Substitutions in a nanobody modelled against DNA polymerase I from Eubacteriales

The starting design was a 116-residue nanobody (VHH), modelled with all three CDRs and part of its framework against a sequence from Eubacteriales DNA polymerase I.

Target: MKTLSIDIETYSDVPLQKTGVYRYVESPDFEILLFAYSVDNQPVQVIDLACGEQIPKEILLALEDECVIKWAFNATFERICLSRFLGYPTGEYLKPESWRCSMIWSATMGLPLSLEGVTNQKAL

Starting design: EVQLVESGGGLVQAGGSLRLSCAASGSISDLDVMGWYRQAPGKQRVVVASIMGEDITRYSNSVKGRFTISRDNAKNTVYLQMNSLKPEDTAVYYCWLGGGRGPNYWGQGTQVTVSS

Computed backbone of the complex, before any changes:
Amino acid sequence: MKTLSIDIETYSDVPLQKTGVYRYVESPDFEILLFAYSVDNQPVQVIDLACGEQIPKEILLALEDECVIKWAFNATFERICLSRFLGYPTGEYLKPESWRCSMIWSATMGLPLSLEGVTNQKAL
Amino acid sequence: EVQLVESGGGLVQAGGSLRLSCAASGSISDLDVMGWYRQAPGKQRVVVASIMGEDITRYSNSVKGRFTISRDNAKNTVYLQMNSLKPEDTAVYYCWLGGGRGPNYWGQGTQVTVSS
């Protein structure tokens, strides 16, 4: 596994736009509802966490593997949310060095903010 | 559905020890994360320790070396051994289950009070 593209859907009773991600994830009501991923640009897999499905173990290990490049549209958001999800102590997070923002969306494809639109673009 | 029941809180003098237990009802996976939050009066709830599977443990710097989290899969129970307790450790401690599944589950909380 060389790359892992990630997109999540979340809930919190704390407004993200007013408080930022660090307070957002500390709410007792914070949860990740959907976890979508693509390994090495393979077809997207969707894990419905709200319905009790589980993220595969190899994918959970890849989140912490610095040799695997994690791509997301807002990589800080995914990284901080997933740090809480993995049980990191408050104020401690997944190391950012292997996380990249996808800054490019194909205008010809009209792709939304989804894992299907993720490319090998570097964080800016 | 999972329910969490904490026990083992109480009053202890500084330097003392307590062992918290959290029994889970229902099915628990090796990929589930169990852990402990604490909330001191007037403070935010903070994560202090967690365990995924049998051996992936994480500790906040404030408790590292003093607290030990462990899990007994046969009893569906997670433990927090708290040694060298300080007045700053006084809080309500909440058991938590989450990680590899979406819904978080919380215990009722157990009071830990450390007197000087």

Residues are numbered sequentially along each chain, not by an antibody scheme. CDR1 lay against target Q54, K57, L60 and L86, and CDR2 against target E64 and the L86–P89 stretch. CDR3 hydrogen-bonded to target F30, L49 and F85, while the framework covered target P28, R84, P89 and T90. All structures and outcomes here were computed, not measured. Each mutant was made from, and compared with, the best design up to that point, called the working design.

1. The edits S29->D and G102->R were made together. In CDR1, S29 had hydrogen-bonded to target Q54; in CDR3, G102 had formed a backbone hydrogen bond with target L49. The pair produced looser predicted binding and was dropped. The mutant could not be placed reliably. Arginine may have crowded the close backbone contact, but the two effects were not separated.

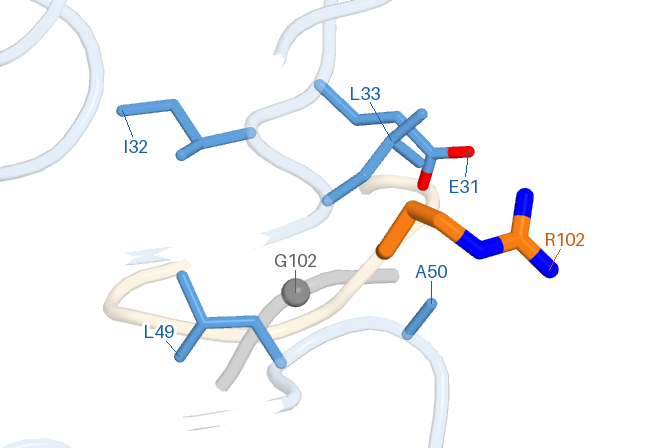
G102->R overlaid on the earlier pose near target I32, L33 and L49, with the old side chain gray, the new one orange and target residues blue. Here and below, any dashes link polar atoms that lie close in one sampled model; some don't hold up in repeat predictions, and the text doesn't count them.

2. G100->P altered a CDR3 glycine that had only grazed target L49, E53, Q54, I55 and F85. Adding it was expected to make binding much weaker, and no dependable pose emerged. Proline restricts the backbone and lacks an amide hydrogen, either of which could have disrupted a loop that bound through its main chain.

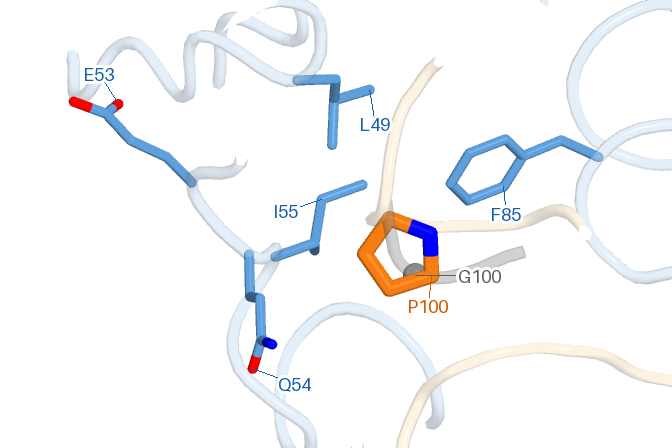
G100->P with target L49, E53, Q54, I55 and F85.

3. L31->D was combined with G99->W. In CDR1, L31 had rested against target K57 and L60, while G99 in CDR3 had made a backbone hydrogen bond with target F85. The edits made for a far worse predicted binder, whose position was uncertain. Charge on a greasy contact and bulk in a close-fitting loop were both plausible causes.

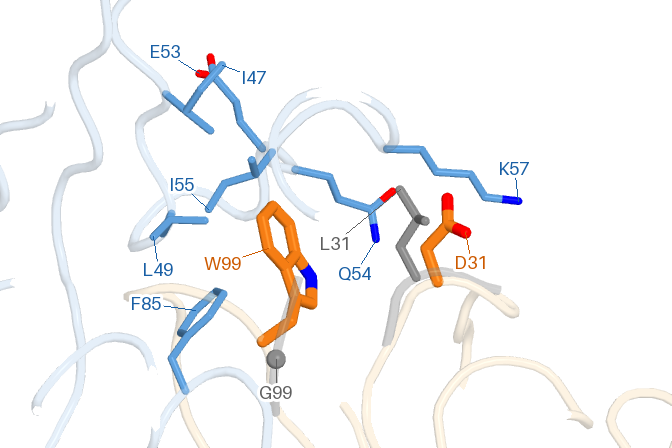
L31->D and G99->W overlaid on the earlier pose near target I55, K57 and F85.

4. R58->L replaced a CDR2 arginine that had formed a salt bridge with target E64, hydrogen-bonded to the target L86 backbone and lain against target Y88 and P89. It produced much looser computed binding, without a trustworthy pose. Leucine could supply neither the charge nor the hydrogen bond, suggesting that nonpolar contact alone was insufficient here.

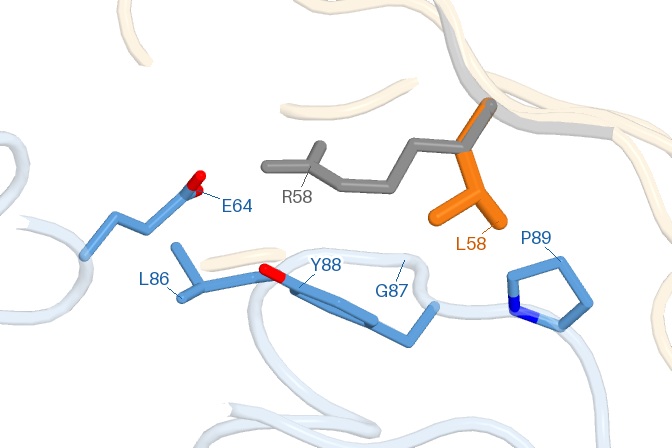
R58->L with target E64, L86, Y88 and P89.

5. G99->K changed only the CDR3 glycine bonded to the backbone of target F85. Binding was predicted to be far weaker, and the complex was poorly defined. A long, charged side chain probably could not fit where the main chains approached so closely.

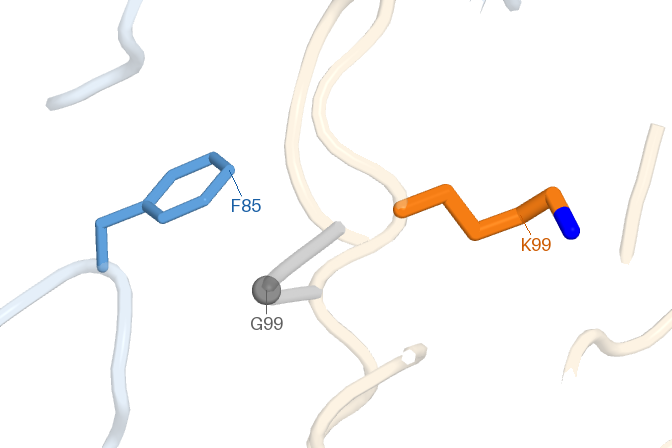
G99->K overlaid on the earlier pose beside target F85.

6. R101->V replaced a CDR3 arginine in marginal contact with target L49, E53, Q54 and F85. The result was a much worse modelled binder with no settled placement. Such light contacts did not explain the loss, although β-branched valine may have altered the loop's shape.

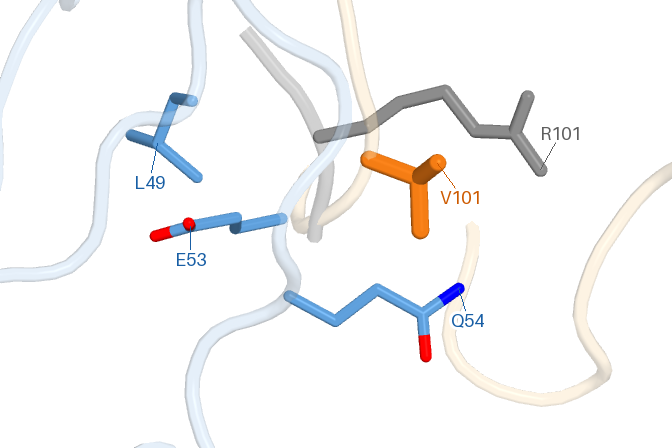
R101->V with target L49, E53 and Q54.

7. R58->K exchanged the CDR2 arginine that had engaged target E64, L86, Y88 and P89 for another basic residue. It produced tighter predicted binding, and this mutant became the working design. K58 kept the salt bridge and the contacts with target Y88 and P89, but not the hydrogen bond to target L86. Elsewhere, binder D32 gained a hydrogen bond to target Q54, and binder V47 paired its backbone with that of target T90. The slimmer lysine may have let the binder settle while preserving the charge that leucine lacked.

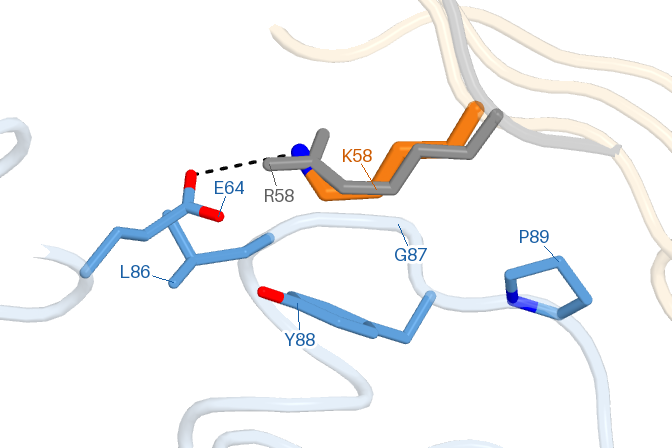
R58->K with target E64, L86, Y88 and P89.

8. L31->G removed the CDR1 side chain that had leaned on target K57 and L60. It was expected to weaken binding greatly, and the mutant had no reliable pose. In this background, the leucine's hydrophobic contact may have been needed to steady CDR1 on the target helix.

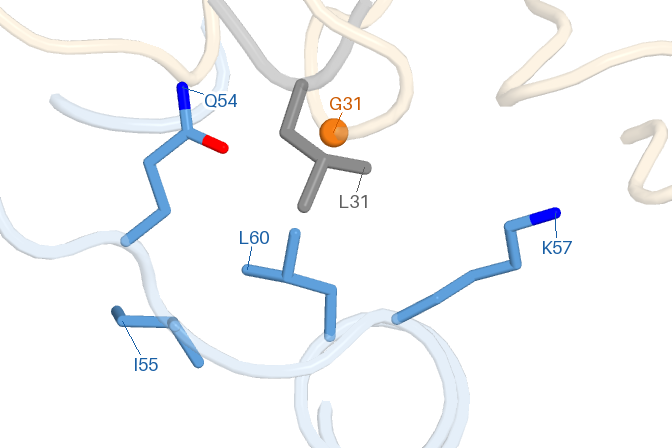
L31->G with target Q54, I55, K57 and L60.

9. N104->E replaced a CDR3 asparagine that had hydrogen-bonded to the backbone of target F30. It made for a far worse computed binder that could not be positioned with confidence. Glutamate cannot donate a hydrogen bond to a backbone carbonyl, so it probably suited this arrangement of the loop poorly.

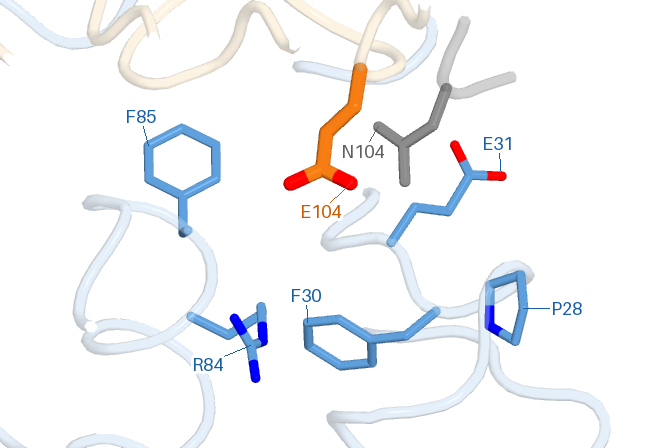
N104->E with target P28, F30, E31, R84 and F85.

10. K58->H was paired with G99->V. In CDR2, K58 had bridged to target E64 and touched target Y88 and P89; in CDR3, G99 now only skimmed target F85. The pair produced much looser predicted binding and an unresolved pose. Shorter, mostly neutral histidine would be a poor salt-bridge partner, and valine may have hindered the loop, but neither was tested alone.

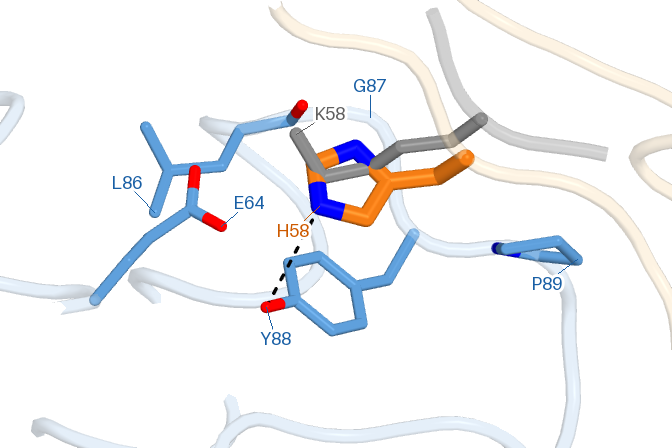
K58->H with target E64, L86, Y88 and P89.

11. L31->G was combined with P103->K. In CDR1, L31 had contacted target K57 and L60, and in CDR3, P103 had brushed target E31. Together the edits were predicted to make binding much tighter, and both entered the working design. G31 retained only faint contact with its former partners, while K103 lightly touched target E31 and F85. Binder D30 now met target K57, and binder K58 hydrogen-bonded to the target L86 backbone. Binder V47 gained target Y88 but lost target R84 and its backbone pairing with target T90, and binder D32 lost its bond to target Q54. Comparison with mutant 8 showed that P103->K made the difference when position 31 was glycine, though it was never tested alone. Its own contacts explained little; removing proline may have allowed CDR3 to reseat.

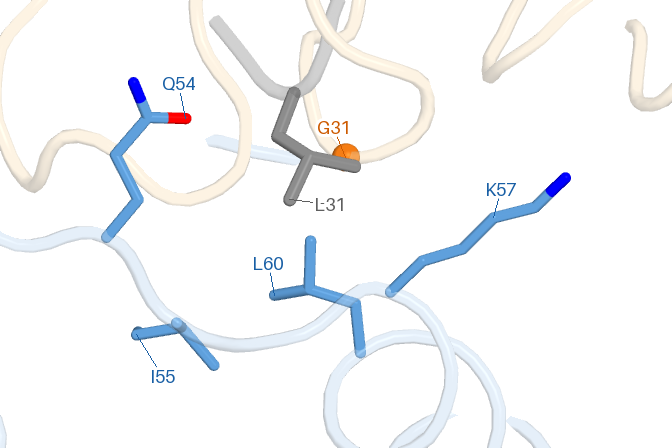
L31->G with target Q54, I55, K57 and L60.

12. G102->A added a methyl group to a CDR3 glycine whose backbone now bonded to that of target I32. This made for a far worse predicted binder. A102 touched target L33 and L49, but the backbone bond disappeared. So did the contacts of binder V47, K58 and W96 with target Y88, L86 and F85, respectively. Even a methyl group seemed enough to displace the loop and disturb distant contacts.

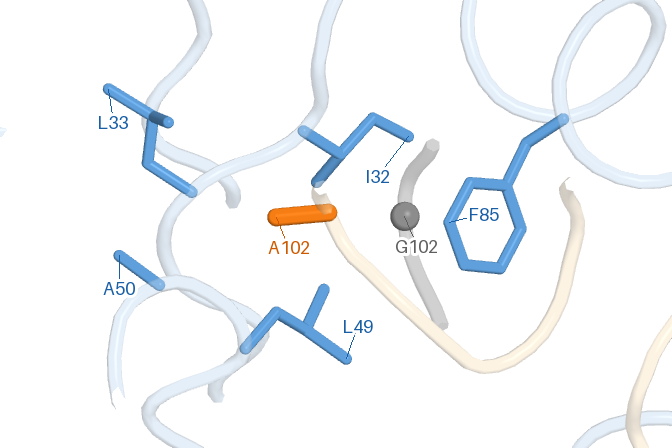
G102->A with target I32, L33, L49 and F85.

13. G99->S altered the CDR3 glycine that was again backbone-bonded to target F85. It produced far looser modelled binding. S99 made only glancing contact with target F85. Binder G100 lost its backbone bond to target I55, binder W96 left target F85, and binder K58 lost its bond to target L86, although framework W106 gained a hydrogen bond and packing with target P28. With even serine disfavored, position 99 appeared to need glycine's small size or backbone freedom.

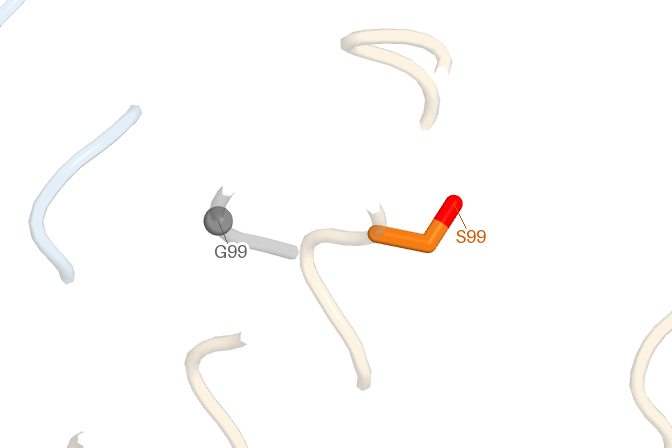
G99->S, with the old binder overlaid on the new pose and no target residue near enough to draw.

14. G53->V enlarged a CDR2 residue that had scarcely reached target K57. The edit was expected to make binding weaker. V53 nestled against target K57, L60 and L61, binder M52 gained target E64 and L86, and binder E54 gained target L61. However, binder G99 and G100 lost their backbone bonds to target F85 and I55, and binder W96 lost target F85. The added CDR2 packing apparently came at the expense of more valuable CDR3 contacts.

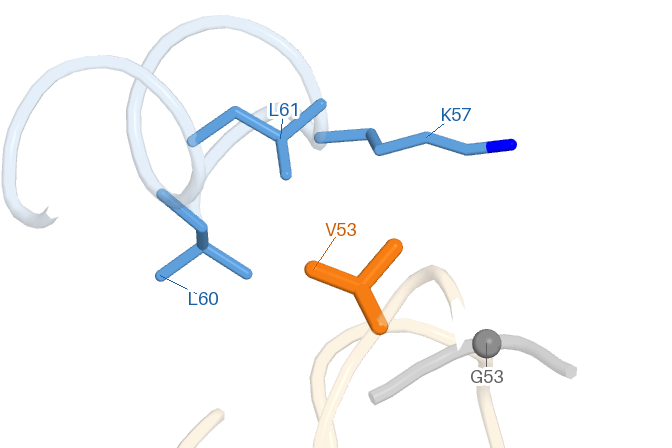
G53->V with target K57, L60 and L61.

15. N104->E was made again, now at a CDR3 asparagine that lay against target F85. It made for a better predicted binder and was carried into the working design. E104 kept the contact with target F85 and added a salt bridge to target R84. The contrast with mutant 9 suggested that the intervening edits had repositioned this residue, so that glutamate could reach a complementary charge without sacrificing a bond to target F30.

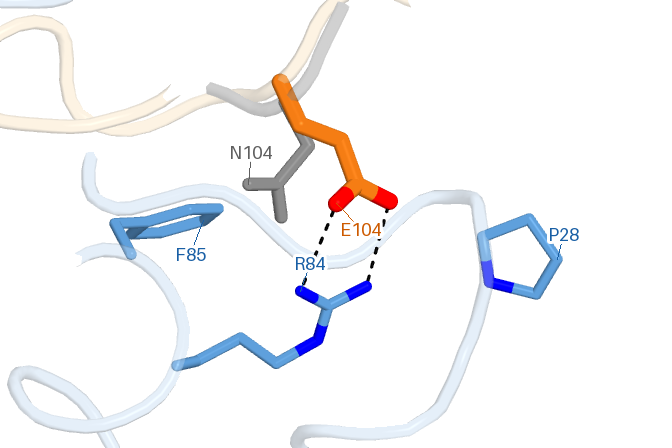
N104->E with target P28, R84 and F85.

16. G102->Y placed an aromatic ring on the CDR3 glycine paired with the backbone of target I32. Computed binding was much looser, and no credible pose was obtained. As with alanine, the site probably had no room for a side chain.

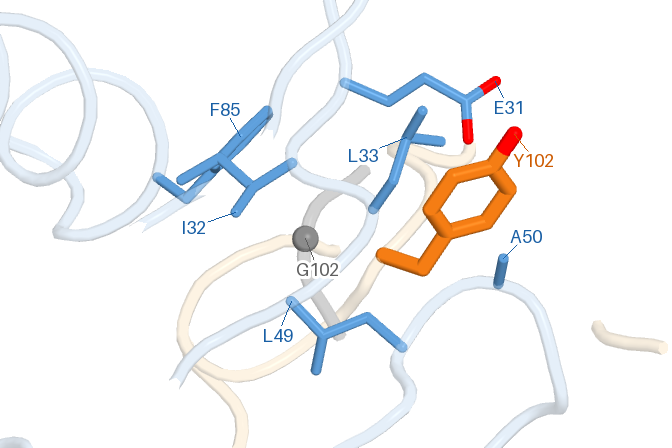
G102->Y overlaid on the earlier pose near target I32, L33, L49 and F85.

17. V33->W was introduced with G100->L. In CDR1, V33 had sat against target L86; in CDR3, G100 had formed a backbone bond with target I55. The pair was predicted to weaken binding sharply and left the placement uncertain. Both edits added bulk at existing contacts, so either could have forced the chains apart.

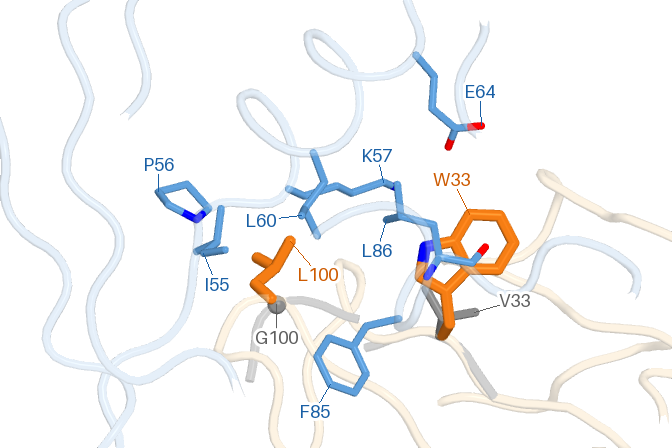
G100->L and V33->W overlaid on the earlier pose near target I55, L60, F85 and L86.

18. R101->Q and G102->N changed adjacent CDR3 residues. R101 had lain along target Q54, and G102 had been backbone-bonded to target I32. The edits made for a much worse modelled binder with an ill-defined pose. Loss of glycine was a likely cause, given the other edits at position 102, but loss of arginine may also have mattered.

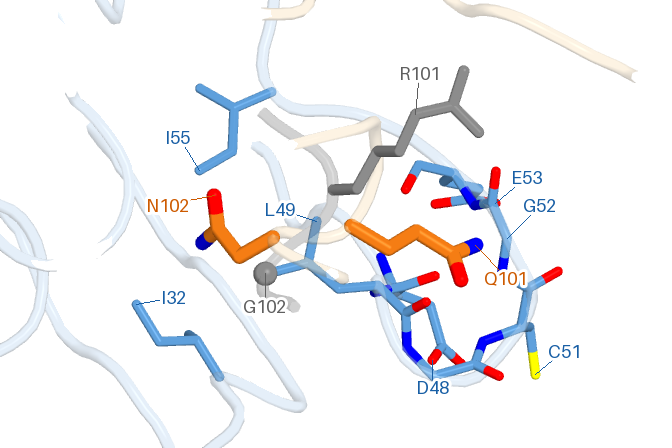
G102->N and R101->Q overlaid on the earlier pose near target I32, L49, E53 and I55.

19. G98->Q replaced a CDR3 glycine that had only just touched target F85. It produced far looser predicted binding, and the mutant could not be reliably located on the target. The faint contact did not account for this; glycine may instead have permitted the turn that positioned its neighbors.

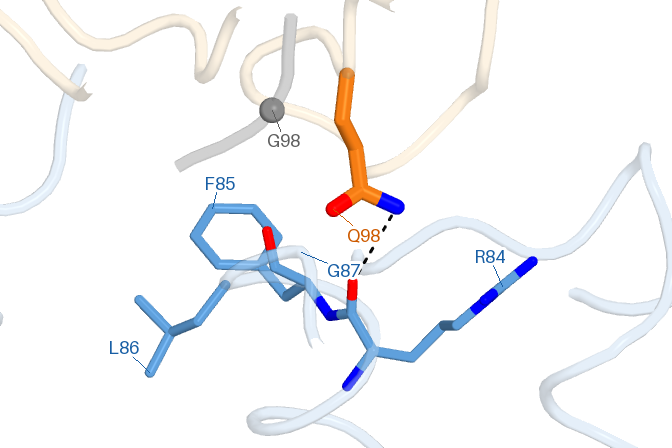
G98->Q with target R84, F85, L86 and G87.

The best design overall was mutant 15, carrying L31->G, R58->K, P103->K and N104->E. Its interface was modelled with confidence, and it was predicted to bind far better than the starting design.

Final design: EVQLVESGGGLVQAGGSLRLSCAASGSISDGDVMGWYRQAPGKQRVVVASIMGEDITKYSNSVKGRFTISRDNAKNTVYLQMNSLKPEDTAVYYCWLGGGRGKEYWGQGTQVTVSS

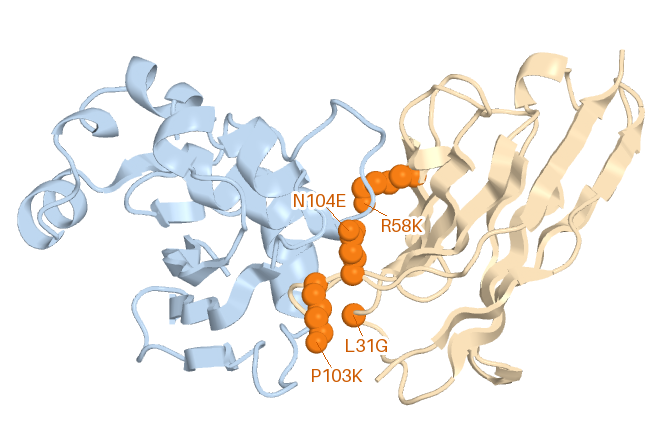
The final complex, with the target pale blue, the binder pale orange and side chains that differ from the start shown as orange spheres.

Against this target, the predictions favored a glycine-rich CDR3 that bound through its main chain. Binder G99, G100 and G102 hydrogen-bonded to the backbones of target F85, I55 and I32, with binder W96 against target F85 and G87, and binder R101 along target Q54. They also favored complementary charges: lysine at binder position 58 for target E64, and glutamate at 104 for target R84. The glutamate helped only once G31 and K103 were present, and G31 only alongside K103.

Around this core, nonpolar binder residues V33, M52 and I56 covered target L86, K57, L60 and L61, and framework V46 and V47 covered target Y88–T90. The small hydroxyl side chains of binder S29 and S50 bonded to target Q54 and G87. Most of these supporting positions were not varied.

The predictions argued against replacing glycine at binder positions 98, 99, 100 or 102, giving up arginine at 101 or the positive charge at 58, and adding CDR2 bulk that gained packing at the cost of the CDR3 backbone bonds.